Client: The target is a NifU N-terminal domain-containing protein from Actinomycetota.

Target sequence: MDKLSIRIEETPNPNAHRYVLNRQVQEEAKGRFFAADDQPDEPLVLALVQVDGVTNVLLLPNSVTVNKDNERDWKAVDDATLAVIEDHFT

Starting minibinder: DEEIVNEFVEDIWQILQSRLNERINRYAKEKGLSPEKEKAIAKLFIEIFERNQDKIFRYALKKDEEEKEKLREKFVRIIEIEIMRRIKEFLQ

Structure prediction before any mutation:
Amino acid sequence: MDKLSIRIEETPNPNAHRYVLNRQVQEEAKGRFFAADDQPDEPLVLALVQVDGVTNVLLLPNSVTVNKDNERDWKAVDDATLAVIEDHFT
Amino acid sequence: DEEIVNEFVEDIWQILQSRLNERINRYAKEKGLSPEKEKAIAKLFIEIFERNQDKIFRYALKKDEEEKEKLREKFVRIIEIEIMRRIKEFLQ
Repeated sequence: MDKLSIRIEETPNPNAHRYVLNRQVQEEAKGRFFAADDQPDEPLVLALVQVDGVTNVLLLPNSVTVNKDNERDWKAVDDATLAVIEDHFT
Repeated sequence: DEEIVNEFVEDIWQILQSRLNERINRYAKEKGLSPEKEKAIAKLFIEIFERNQDKIFRYALKKDEEEKEKLREKFVRIIEIEIMRRIKEFLQ
């Protein structure tokens, strides 16, 4: 199995980053959307929506997109998001 | 090609959030919206976009990049109108 690879991409929204993985995040082809106060059953999504400053999460088969509050800095959100993703796949 | 079309759908989602967050923030400040209403608006936003997601995907699937660019602006405009109408109805 190759090493986990995560590429951070900007989106048309400066408060959203797309994390593209070399791993499958979900089986469903259609995007799944989660608000910050949702309580999903899936451990990855639950941890992502609980990252401080995250307002919503979008899952696609090989990517996670995280939206943040306008006031939050991307360094903190990126660091926390990457930690969640890395913990999930190790 | 599904991966490229999924990214196109996501881009529309993010454009809508970027445009509407500014308008909604101004409206919330003007009207003094409660945190509960802001959360309800966020969920309404997701609901409306989810209902449109399949249509965006189907229309874009067989389009070249130039055609997809025209579709992007059209879907953003149409969905923005629907979202703002629903938000205003919700807050009446």

Consultant: Every structure and binding outcome here is a prediction from a modeled interface, not a measurement.

Client: Would E10D with Q17N, in the binder's first helix, likely compromise its hold?

Consultant: Yes, the predicted hold weakens sharply. The shorter D10 keeps the salt bridge to target R18 and the hydrogen bond to target T65, while N17 loses the hydrogen bond to target N56. That hardly explains so large a drop.

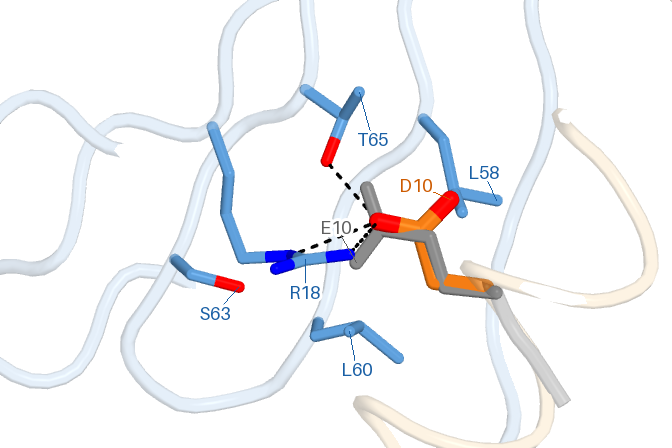
E10D near target R18, L58 and T65, with the old side chain gray, the new one orange and target residues blue. Each close-up shows one of several predicted models, with close polar atoms joined by dashes; only those that persist from model to model count as bonds in the text.

Client: Hypothetically, would S18N, K43R and I46L make the starting design better or worse?

Consultant: Worse, by prediction. N18 still rests against target N13. In the second helix, R43 drops lysine's salt bridges to target D37 and D38, and L46 keeps target F33 but loses A35. Either loss could contribute.

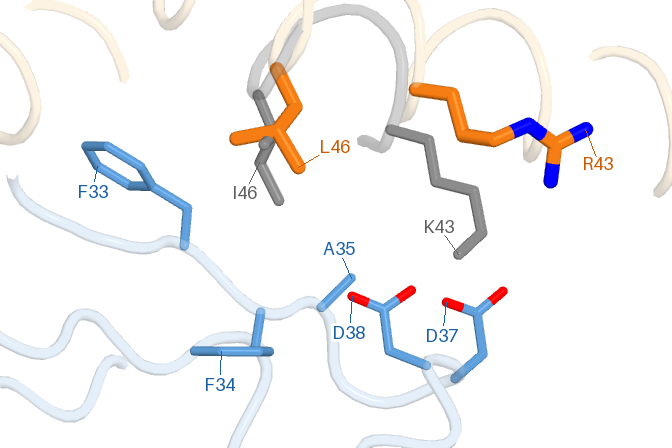
I46L and K43R near target F33, A35, D37 and D38.

Client: What's the effect of E7R with W13F?

Consultant: Positive, as modeled. Binder E7 pairs with target R18 but sits near the like-charged target E9. Arginine reverses that, bridging to E9 while lying near R18. The smaller F13 still packs against target F33. Neither swap can take sole credit, and both carry forward in the best design so far.

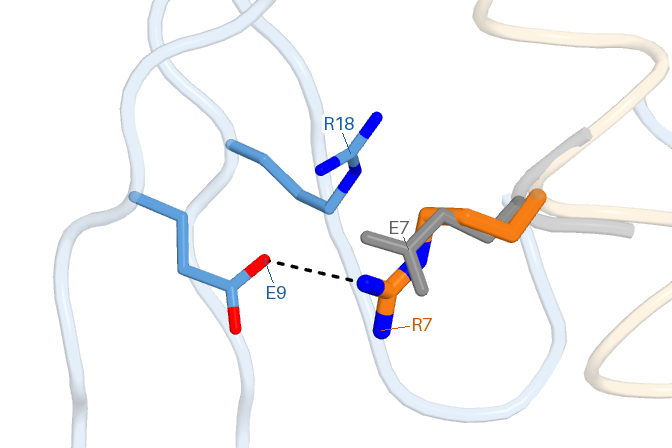
E7R near target E9 and R18.

Client: What's your best estimate for Q17N, F49M and F57L?

Consultant: They greatly weaken binding, by this estimate. N17 again loses target N56, and M49 gives up phenylalanine's packing on target F33. L57 gains contact with target K30, apparently without compensating.

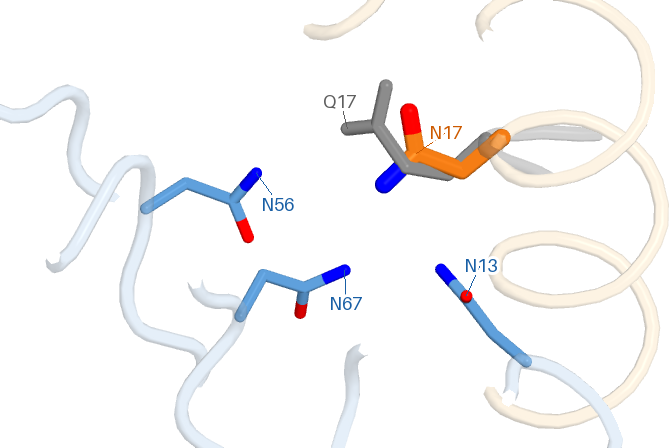
Q17N near target N13, N56 and N67.

Client: Would N6H, F13Y and N21I likely loosen the hold?

Consultant: Unlikely; the predicted hold stays about the same. H6 trades a hydrogen bond to the backbone of target A29 for packing against A29 and K30. Y13 keeps target F33 and bonds to target N56, which binder Q17 releases. I21 loses only glancing contacts. The exchanges may cancel.

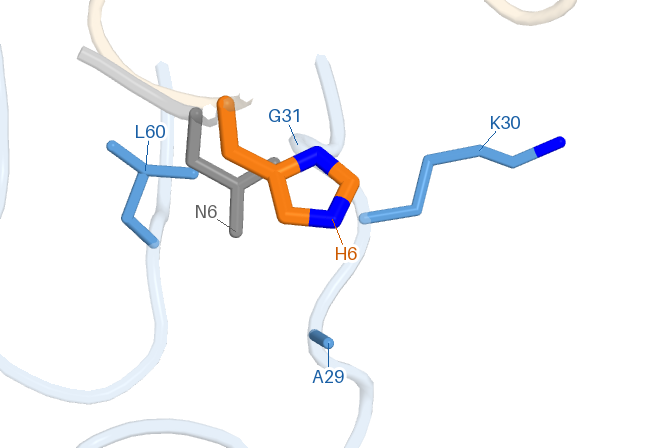
N6H near target A29, K30 and L60.

Client: Would E10Y, Q17E and K43E be better or worse?

Consultant: Far worse, in the prediction, and the binder shifts. Y10 abandons target R18 and T65 for G31 and F33. E17 bonds to target N13 and N67, while binder Q14 loses N67. E43 cannot pair with the acidic target D37 and D38. Losing salt bridges on both helices plausibly hurts.

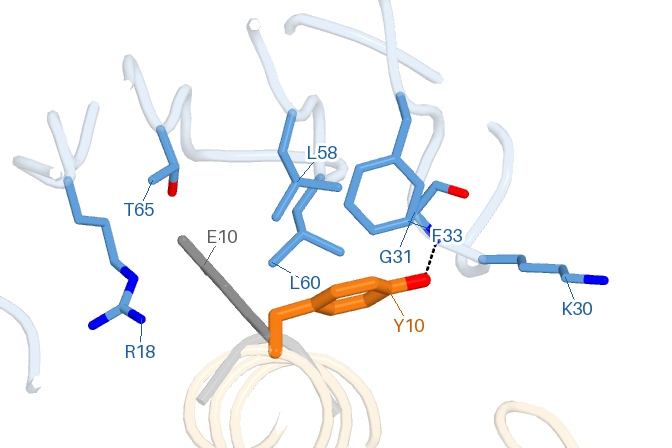
E10Y near target R18, G31, F33 and T65.

Client: What's the effect of D11Y, Q14L and Q17Y?

Consultant: Strongly negative, as computed, with no reliable placement of the binder. The swaps remove D11's salt bridge to target R18, Q14's hydrogen bonds to target N13 and N67, and Q17's to target N56. Bulky or greasy replacements probably suit this polar patch poorly.

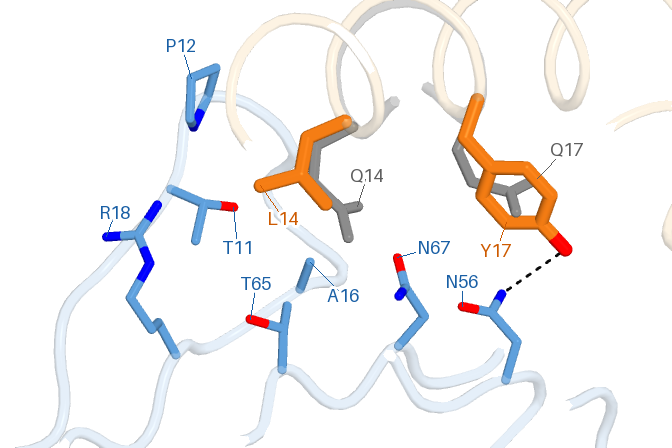
Q14L and Q17Y near target A16, N56 and N67.

Client: Does Q17N with S18N strengthen, weaken or preserve binding?

Consultant: Preserves it, by this estimate. N18 keeps serine's contact with target N13, and N17 once more loses its bond to target N56. That bond thus looks dispensable here, so Q17N alone cannot readily explain the earlier drops.

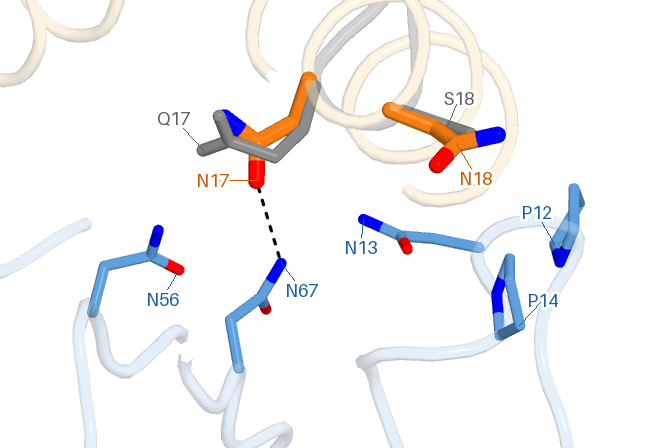
S18N and Q17N near target N13, N56 and N67.

Client: Would N6L with I46F likely compromise the hold?

Consultant: Unlikely; the modeled hold is about unchanged. L6 exchanges its backbone hydrogen bond for packing on target A29 and P61, and the larger F46 adds target N56 to F33 and A35. Binder Q17 loses its hydrogen bond and binder D54 its salt bridge, perhaps offsetting the extra packing.

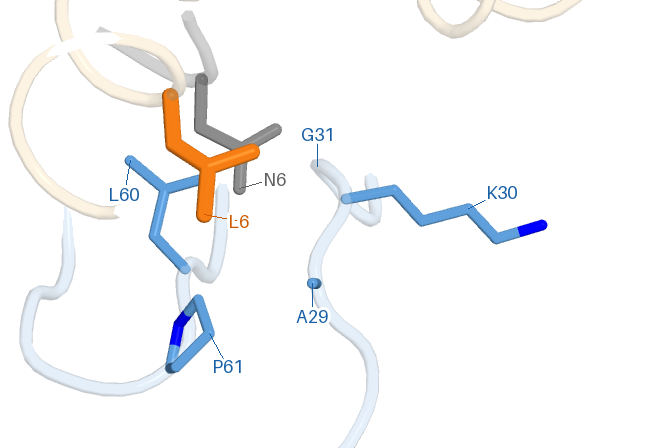
N6L near target A29, L60 and P61.

Client: Better or worse with F49L and D54N?

Consultant: Predicted to be worse. L49 still touches target F33, but uncharged N54 cannot keep the salt bridge to target K30. Binder K43 also loses both its bridges, though binder K39 gains one. Weaker charge pairing overall may be responsible.

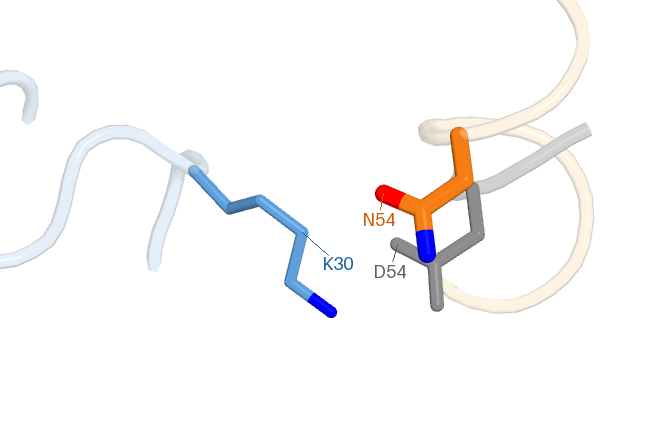
D54N near target K30.

Client: How do E10D, I46F and F49M affect binding?

Consultant: Positively, as predicted. D10 retains target R18, L58 and T65 and adds L60. F46 reaches target N56, and flexible M49 stays on target F33 this time. Binder N6 and Q14 each lose a hydrogen bond, while binder E3 gains a bridge to target R7. Each swap has appeared in a mutant that brings no gain, so context seems to matter. All three join the best design so far.

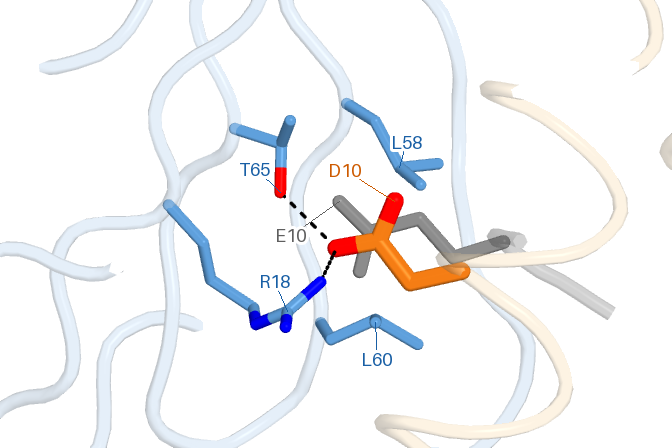
E10D near target R18, L58, L60 and T65.

Client: What's your estimate for R7T with K70E?

Consultant: Binding is preserved, by this estimate. Threonine gives up the bridge to target E9 but escapes the like charges of target R7 and R18, possibly an even trade. Binder position 70, in the third helix, makes no lasting contact either way.

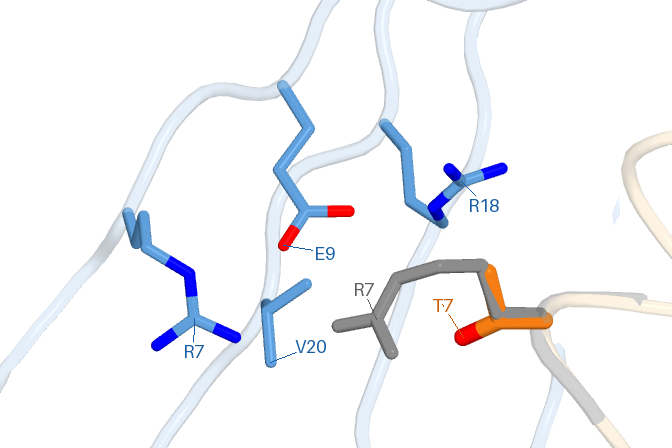
R7T near target R7, E9 and R18.

Client: Would N6V with S18T likely loosen the hold?

Consultant: Yes, the predicted hold loosens. V6 keeps target L60, but T18 only grazes target N13, where serine packs, and binder F46 loses target A35. Both new residues branch near the backbone, which may sit awkwardly in a helix.

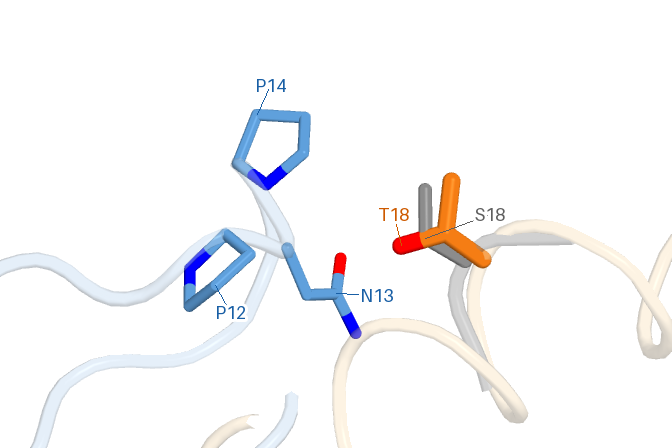
S18T near target P12, N13 and P14.

Client: Would E3R with Q14K be better or worse?

Consultant: Far worse, by prediction, and the binder's position becomes uncertain. E3R removes the acid paired with target R7. Q14K replaces a neutral amide bonded to target N67 with a positive charge. Both could invite repulsion from this arginine-bearing face.

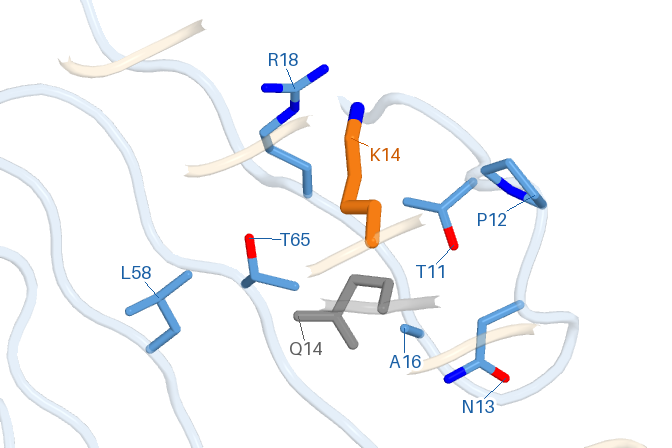
Q14K near target T11, A16, R18 and T65.

Client: What's the effect of R7T, S18A and F46L?

Consultant: Neutral, as modeled. T7 only brushes target R18, and binder E3 loses its bridge. However, A18 keeps target N13, L46 keeps target F33, A35 and N56, and binder Q14 regains its bond to target N13. Position 46 apparently needs no aromatic ring here.

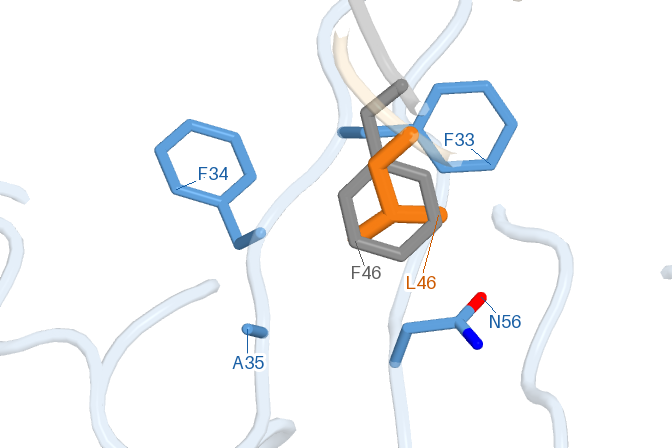
F46L near target F33, A35 and N56.

Client: What do you estimate for D11Q with Q14G?

Consultant: Much weaker predicted binding, with no trustworthy docked structure. Q11 lacks the charge that pairs with target R18. Glycine removes the side chain lying against target T11, A16 and T65 and bonding to N67, and may destabilize the helix too.

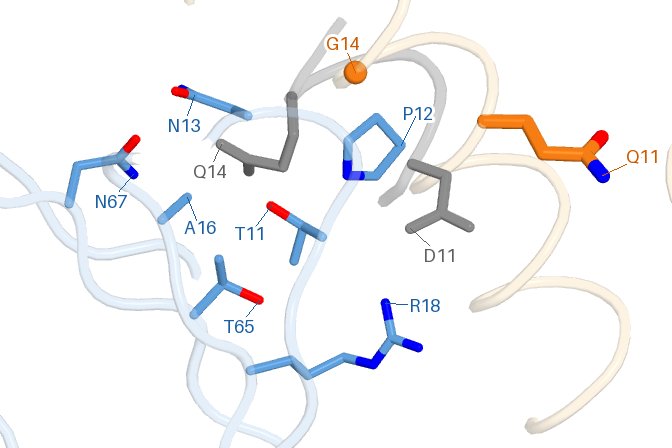
Q14G and D11Q near target T11, A16, R18 and N67.

Client: Would R7Y with I15T likely compromise the hold?

Consultant: Unlikely; the expected hold is about the same. Y7 loses the bridge to target E9 but spreads over target R18, V20, L60 and S63. The smaller T15 nearly leaves target P12. New packing may balance those losses.

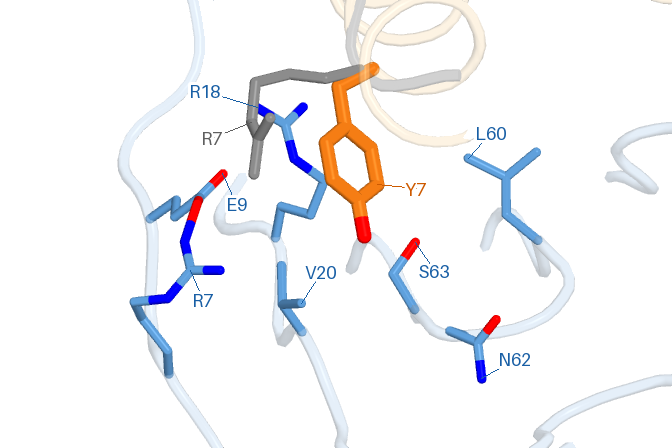
R7Y near target R18, V20, L60 and S63.

Client: Better or worse with N6D, K39E and M49V?

Consultant: Worse, by prediction. D6 and V49 keep their respective contacts with target L60 and F33. K39E turns a salt bridge with target D37 into a meeting of like charges, the likeliest cause, though it isn't tested alone.

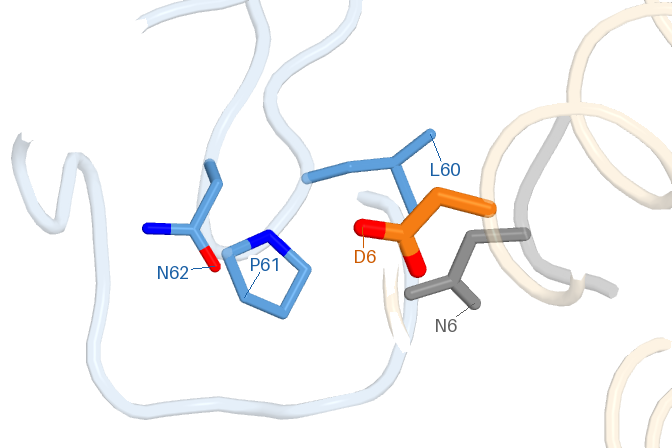
N6D near target L60, P61 and N62.

Client: Which design is best overall?

Consultant: The one carrying E7R, E10D, W13F, I46F and F49M. It has a confidently modeled interface and is predicted to bind better than the start.

Final sequence: DEEIVNRFVDDIFQILQSRLNERINRYAKEKGLSPEKEKAIAKLFFEIMERNQDKIFRYALKKDEEEKEKLREKFVRIIEIEIMRRIKEFLQ

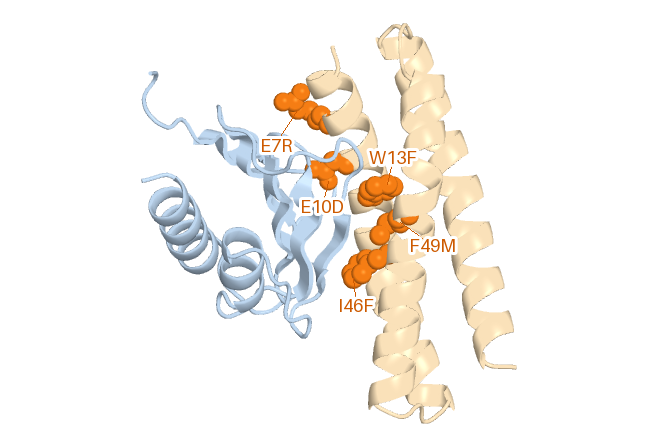
The final complex, with the target pale blue, the binder pale orange and changed side chains as orange spheres.

Client: What does this target want from a binder?

Consultant: On the first helix, the predictions favor acids at binder positions 10 and 11 for target R18, and glutamine at 14 for target N67 and its neighbors. Every mutant replacing Q14 loses a reliable placement, although each carries other swaps too. Serine, alanine or asparagine at 18 can sit against target N13.

They also favor hydrophobic side chains around target F33: an aromatic at binder position 13, phenylalanine or leucine at 46, and methionine or phenylalanine at 49. Lysines at 39 and 43 suit target D37 and D38, and aspartate at 54 suits target K30. Binder position 7 accepts arginine, threonine or tyrosine.

The predictions disfavor mutants that put acids at binder positions 39 or 43, remove the charge at 10 or 11, or disturb Q14.